User: What chemical problem does this site on a Dyella transcriptional regulator pose for a nanobody?

Reply: It mixes acidic, basic and small nonpolar side chains across helices and a loop, so a binder has to reconcile charge with shape. The structures and binding outcomes here are all computed, not measured.

User: Here is the target: MQRRAEDVVGMLKAVGNQNRLLLLCQMLDGKRSVNDLAETLGVAQSVVSQHLSLLRREGLVQGRREGQSIYYRISDERVHALMAALHEVLCKR

And the starting nanobody, numbered sequentially along its chain: QVQLVESGGGLVQPGGSLRLSCAASGFTFRLYSMGWFRQDPGKEREFVAALIILDGSTAYADSVKGRFTISRDNAKNTLYLQMNNPKPEDTAVYYCARVDRYDSSRGTVEGEYWGQGTQVTVSS

Structure prediction before any mutation:
């Protein structure tokens, strides 16, 4: 129980940032490139990469090079479910 | 484990109708974007229709707009494709899939977790 609670707290801390929350939401419909995420959020690609690196270190996303781009996806089904539920309950339609 | 099982295919005459079903299990169905794809022998799989959860929209390939309707029943974990006024060129194996990538600006929809598919044959 304690180890599971520590893992959950770590996940919540990683999600509890505006940019990281928005990035995870954008990946609900599948993988997104760093460039696409940066354009969508209106921030520099370096800022996106910084947050994605933290999310990857926490095991919440994974990146893969496809051609000239790196695509990121949510790698933890629990994170996907959490973000989808938050979107459904707290965000508009 | 994610499983998607298509059914409802068969022989249909042009101008008729057919409804395809996709039973989903192994994940929380209502929380994922879903789509229908189709494949002719010897060709690449092509996008048909998708339901997108992030913005609540539906997307259709131009070749099926106005004739096909995608819908879902989250209580039954089932995705549907209503095929009205099918044409011989709609003959294909139809697959449902979880959406793996969606790019509305480029019209790109990619899927994951493929089943066996269901054959639809529109008589000529």
């Amino acid at each position: 129980m304690q180890r599971r609670a520590e893992d959950v707290v770590g996940m919540l801390k990683a999600v509890g940032n505006q940019n990281r929350l928005l990035l995870l939401c954008q990946m609900l419909d599948g993988k997104r490139s760093v460039n696409d995420l940066a354009e969508t959020l209106g921030v520099a690609q370096s800022v996106v990469s910084q947050h994605l690196s933290l999310l990857r270190r926490e095991g919440l996303v994974q990146g893969r090079r496809e051609g000239q781009s790196i695509y990121y996806r949510i790698s933890d089904e629990r994170v996907h479910a959490l973000m989808a539920a938050l979107h459904e309950v707290l965000c508009k339609r | 484990q994610v499983q998607l099982v298509e059914s409802g295919g068969g022989l249909v005459q042009p101008g008729g109708s057919l409804r395809l079903s996709c039973a989903a299990s192994g994940f929380t169905f209502r929380l994922y974007s879903m789509g229908w794809f189709r494949q002719d022998p010897g060709k690449e799989r092509e996008f048909v229709a998708a339901l997108i959860i992030l913005d609540g929209s539906t997307a259709y390939a131009d070749s099926v707009k106005g004739r096909f309707t995608i819908s879902r029943d989250n209580a039954k974990n089932t995705l549907y494709l209503q095929m009205n006024n099918p044409k011989p060129e709609d003959t294909a194996v139809y697959y449902c899939a979880r959406v793996d990538r969606y790019d509305s600006s480029r019209g790109t929809v990619e899927g994951e977790y493929w089943g066996q598919g269901t054959q639809v044959t529109v008589s000529s």

Does the nanobody substitution L54F improve predicted binding, or is it a liability?

Reply: It's a major predicted liability. Leu54 in CDR2 rests against the target's Gln26 and His87, with backbone hydrogen bonds to Asp29 and His87. Phenylalanine yields no reliable pose, perhaps because its ring cannot fit there.

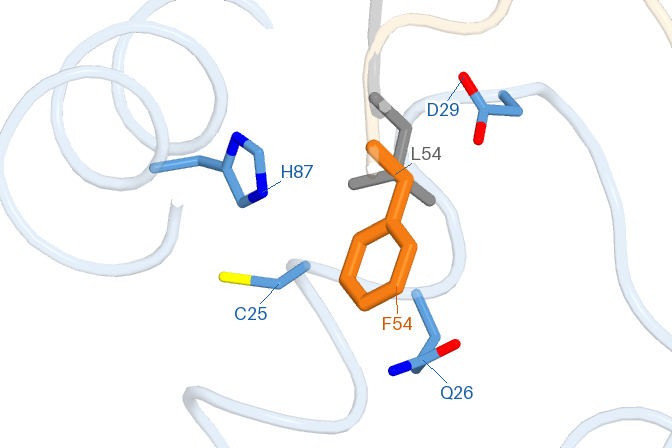
L54F near target Cys25, Gln26, Asp29 and His87, with the old side chain gray, the new orange and the target blue. In every panel, a dashed line is a polar contact in that particular model; the description keeps to bonds found in a majority of the models.

User: How would R30Y+S33G change engagement with the target?

Reply: Modelled engagement is about unchanged. These CDR1 substitutions remove Arg30's salt bridge to target Glu88 and Ser33's hydrogen bond to target Asp29. Other contacts also go, but binder Ile53 and Val99 gain packing on the target's loop, possibly compensating.

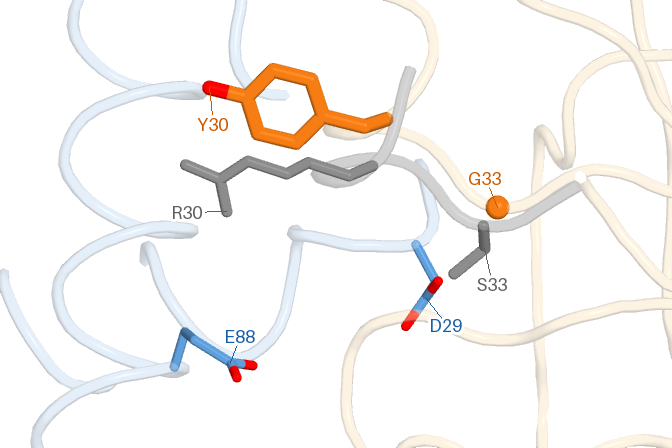
R30Y+S33G with target Asp29 and Glu88.

User: Is D55S+E110D an upgrade or a downgrade?

Reply: Neither; a predicted sideways move. Ser55 in CDR2 only grazes target Asp29. In CDR3, the shorter Asp110 loses the salt bridge to target Lys31, and Asp100 loses its bridge to target Arg73. The starting design remains the incumbent, the best so far.

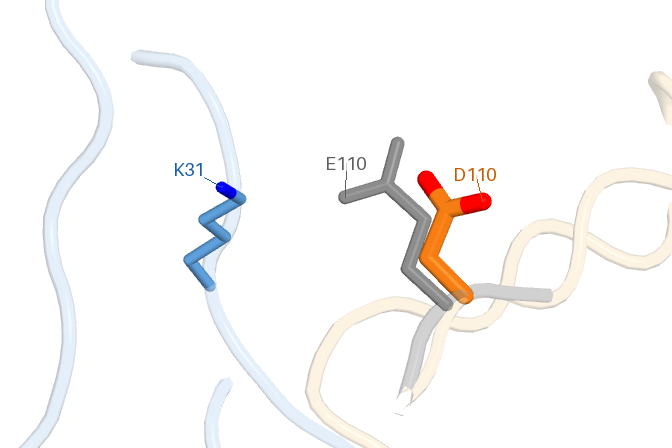
E110D with target Lys31.

User: Does D100S help or hurt?

Reply: It badly hurts predicted binding. Asp100 forms salt bridges with target Lys31 and Arg73, plus a backbone hydrogen bond to Lys31. Serine lacks that charge, and no dependable pose emerges.

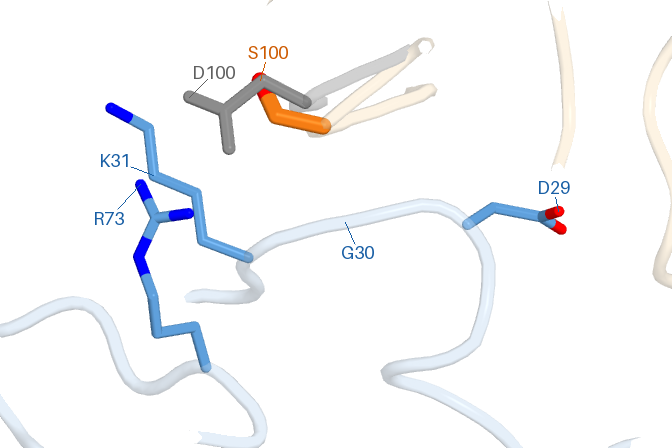
D100S overlaid on the earlier pose, near target Lys31 and Arg73.

User: How would L31A affect engagement?

Reply: It strengthens modelled engagement and becomes the incumbent. Alanine keeps this CDR1 position's backbone hydrogen bond to target His80 and packing on Ala81, but gives up Ala84. Binder Thr28 now reaches target Ala81, suggesting that less bulk lets the loop settle against the helix.

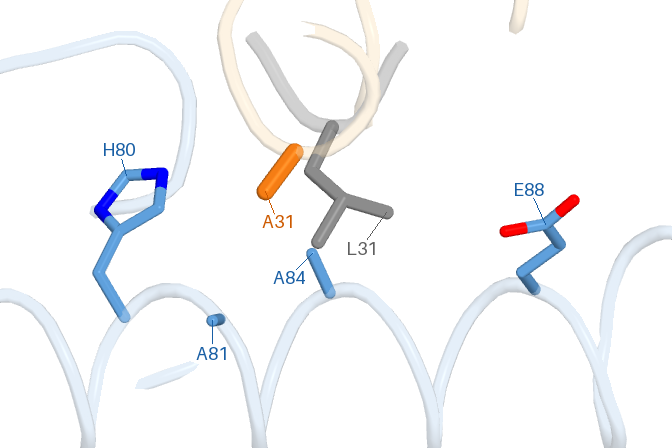
L31A with target His80, Ala81 and Ala84.

User: On this incumbent, is D100S an upgrade or a downgrade?

Reply: A steep predicted downgrade. Asp100 here packs on target Lys31 while bridging to it and Arg73, and serine again leaves the pose unresolved.

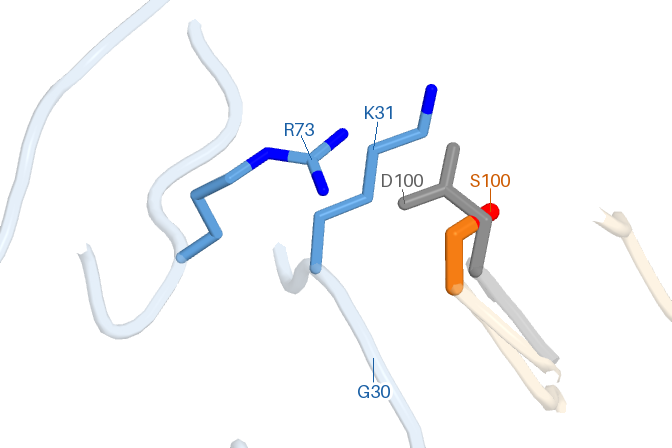
D100S overlaid on the earlier pose, near target Gly30, Lys31 and Arg73.

User: Is R30S a benefit or a liability?

Reply: Neither; it's predicted to be neutral. Serine loses the salt bridge to target Glu88, which apparently contributes little.

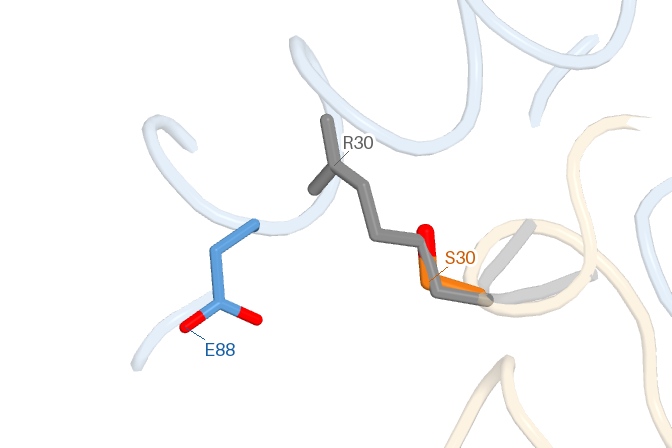
R30S with target Glu88.

User: What would S33I do to engagement?

Reply: It sharply weakens modelled engagement. Ser33 hydrogen-bonds to target Asp29, and isoleucine gives no credible pose. Since glycine is tolerated in round two, crowding is a likelier cause than the missing bond.

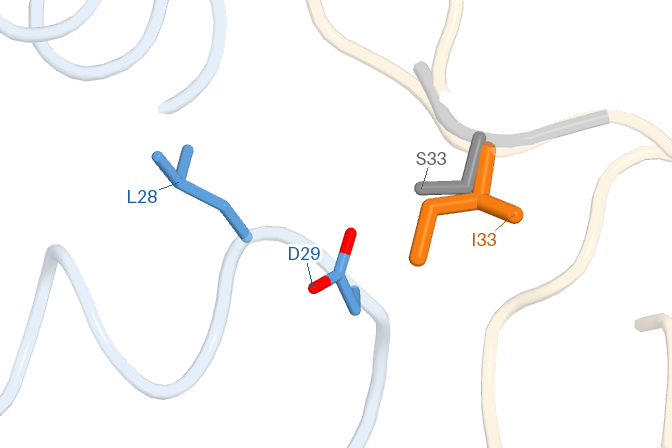
S33I overlaid on the earlier pose, near target Leu28 and Asp29.

User: Is D100S+R101Y an upgrade or a downgrade?

Reply: A predicted upgrade, and the new incumbent. Ser100 loses both salt bridges but keeps the backbone hydrogen bond to target Lys31. Tyr101 packs on Lys31, without arginine's contact with target Tyr71. D100S alone fares badly, so R101Y makes the difference in this pairing. Perhaps Arg101 needs an acidic neighbor to offset its charge beside the lysine, whereas neutral tyrosine does not.

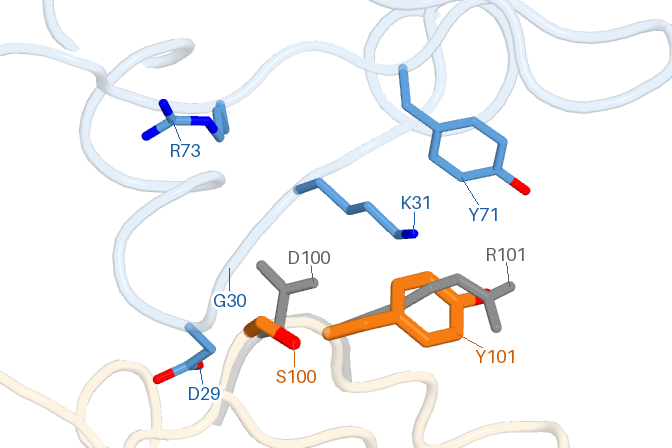
D100S+R101Y with target Lys31, Tyr71 and Arg73.

User: Does D55A improve binding or impair it?

Reply: Neither, by prediction. Asp55 has no stable target contact, and alanine merely brushes target Asp29. Binder Leu54 gains packing on target Cys25, without evident benefit.

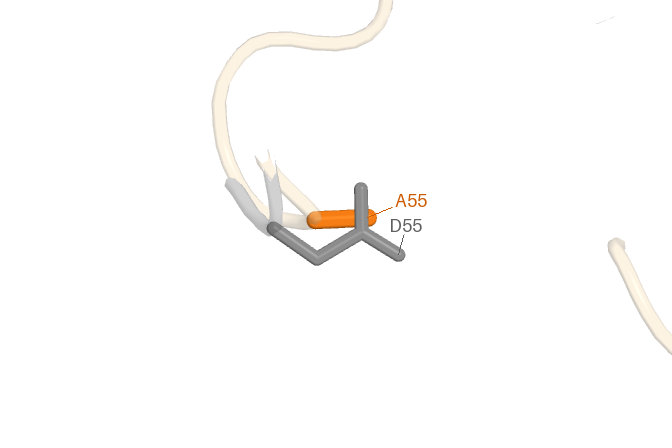
D55A, with no target residue close enough to draw.

User: How would S33I+R98H change engagement?

Reply: It greatly weakens modelled engagement. Ser33's hydrogen bond to target Asp29 and the salt bridge from CDR3's Arg98 to target Glu77 give way to no trustworthy pose. S33I is already damaging alone, so histidine's share is unknown.

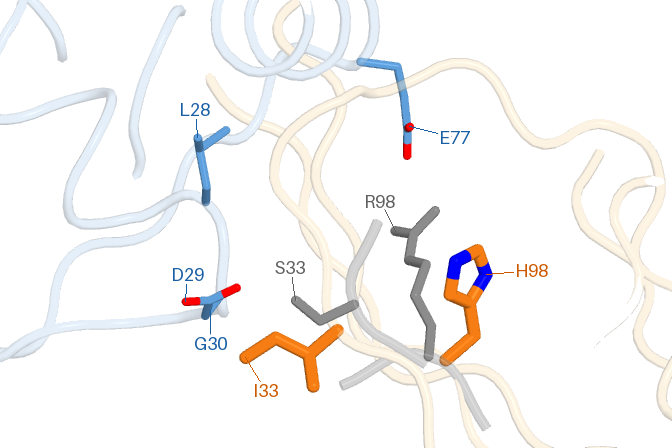
S33I+R98H overlaid on the earlier pose, near target Asp29 and Glu77.

User: Is I52L a step up or down?

Reply: A predicted step up, and it becomes the incumbent. Both side chains pack from CDR2 onto target Asp29, so the contacts don't explain the gain. Leucine's different branching may simply fit better.

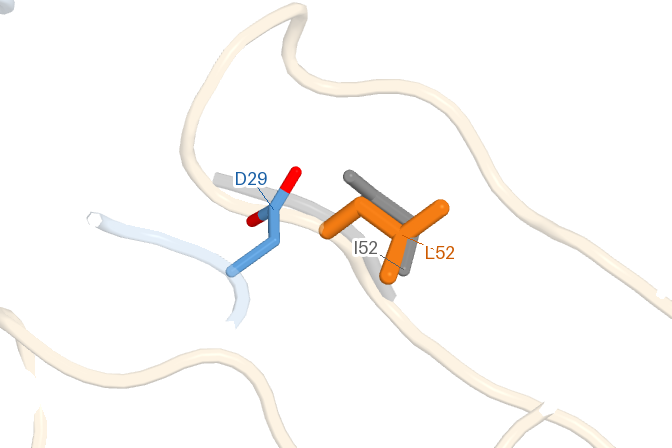
I52L with target Asp29.

User: Does R106T improve binding, or is it a liability?

Reply: Neither; predicted binding holds level. Neither residue makes lasting target contact from this CDR3 position.

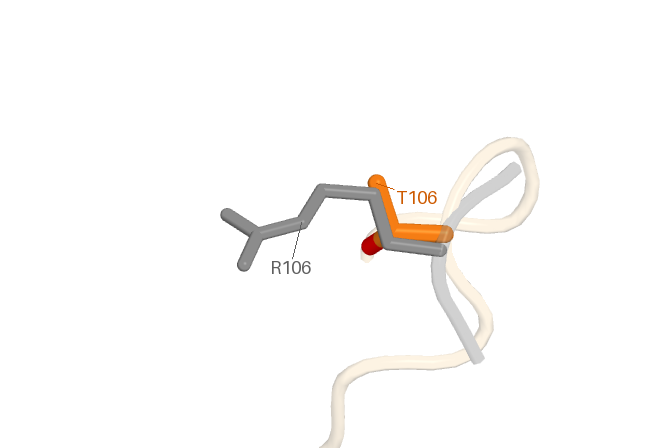
R106T, with no target residue close enough to draw.

User: How would T108I change engagement?

Reply: It leaves modelled engagement much the same. This CDR3 position finds no consistent partner as threonine or isoleucine.

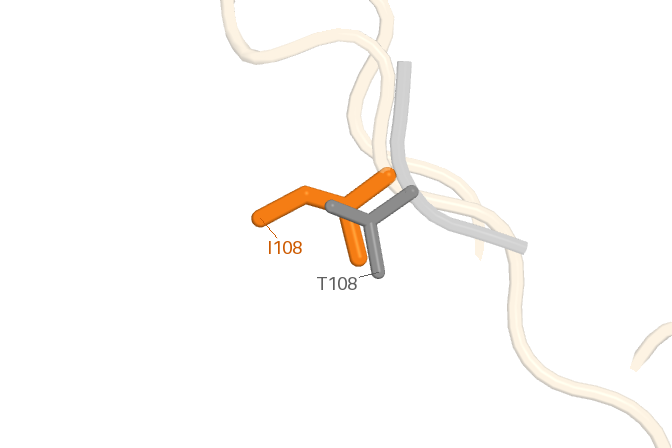
T108I, with no target residue close enough to draw.

User: Is S33Y+V99G an upgrade or a downgrade?

Reply: A large predicted downgrade. Ser33 bonds to target Asp29, while Val99 in CDR3 skims Asp29 and Gly30; the variant has no convincing pose. Tyrosine may crowd the site and glycine may loosen CDR3, but their effects cannot be separated.

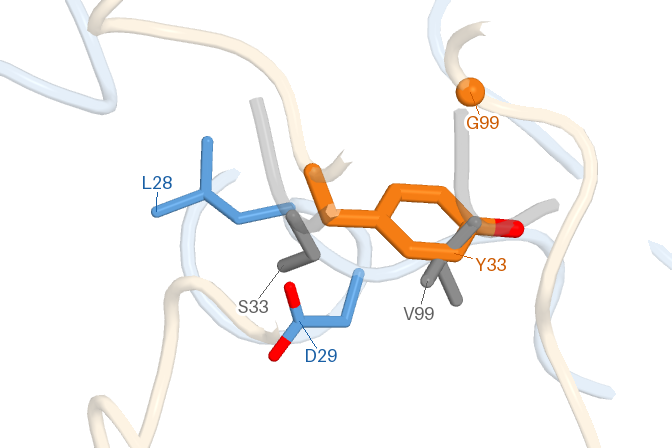
S33Y+V99G overlaid on the earlier pose, near target Leu28 and Asp29.

User: Does R30N+I53L help or hurt?

Reply: Neither; it's neutral in the prediction. Asn30 drops the bridge to target Glu88. Leu53 in CDR2 loses packing on target Leu28 but preserves the backbone hydrogen bond to Asp29, which may matter more.

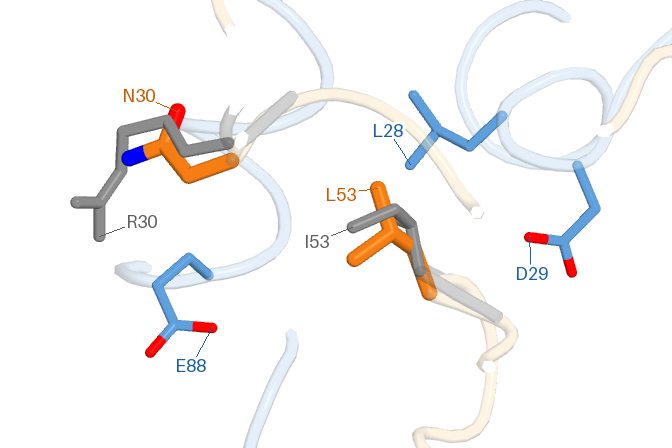
R30N+I53L with target Leu28, Asp29 and Glu88.

User: What would T58A do to engagement?

Reply: Modelled engagement is essentially unchanged. This CDR2 position has no steady hold on the target before or after.

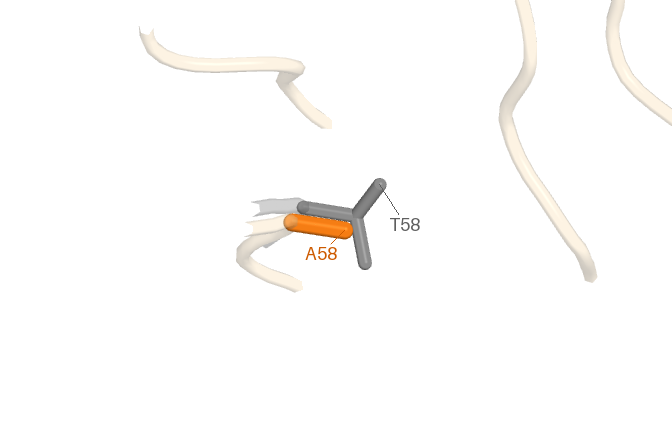
T58A, with no target residue close enough to draw.

User: Is A31W+Y101D an upgrade or a downgrade?

Reply: A severe predicted downgrade, despite new contacts. Trp31 adds packing on target Ala84 and Ala85 and a hydrogen bond to Glu88, while Asp101 forms a salt bridge with target Lys31. However, binder Thr28 leaves target Ala81, and binder Ser100 and Glu110 lose their bonds to Lys31. Both loops may be displaced, though neither substitution can be blamed alone.

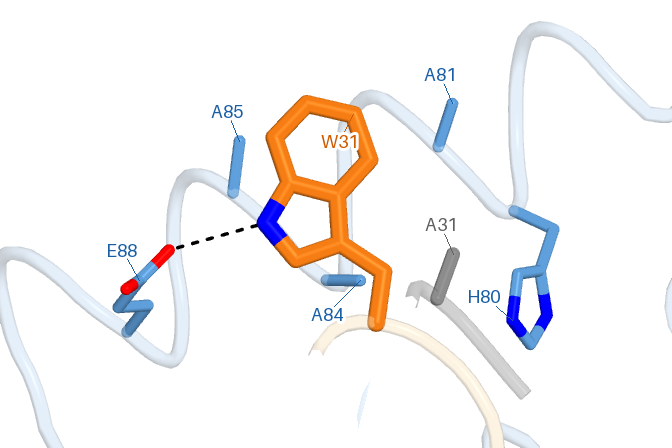
A31W with target His80, Ala81, Ala84, Ala85 and Glu88.

User: Which design is best overall?

Reply: The incumbent carrying L31A+I52L+D100S+R101Y, with a confidently modelled interface and far better predicted binding than the start: QVQLVESGGGLVQPGGSLRLSCAASGFTFRAYSMGWFRQDPGKEREFVAALLILDGSTAYADSVKGRFTISRDNAKNTLYLQMNNPKPEDTAVYYCARVSYYDSSRGTVEGEYWGQGTQVTVSS

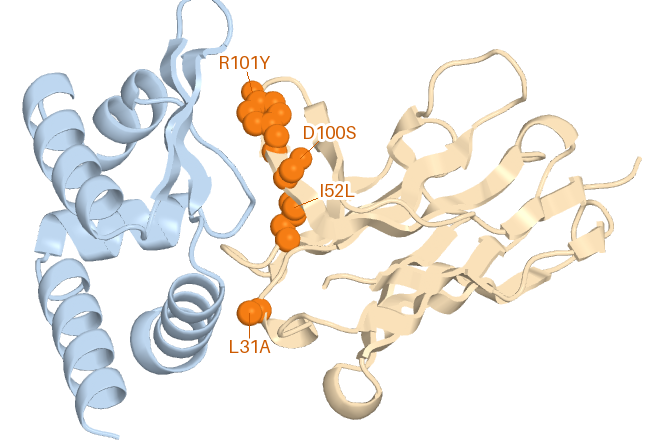
The final complex, with the target pale blue, the binder pale orange and changed side chains as orange spheres.

User: What does this target want from a binder?

Reply: The predictions favor a close fit around the target's Leu28–Lys31 loop and neighboring helices. On the binder, that means small side chains at 31 and 33, and leucines at 52 and 54, with the backbones of 53 and 54 bonding to target Asp29. Against target Lys31, they favor Ser100 paired with Tyr101, retaining the backbone hydrogen bond. Binder Tyr32 and Arg98 both bond to target Glu77, though neither is tested alone.

Binder positions 30, 55, 58, 106 and 108 tolerate the changes tried. The predictions argue against bulk at 33, phenylalanine at 54, removing Asp100's charge while Arg101 remains, and combining Trp31 with Asp101. Extra contacts alone do not ensure better predicted binding.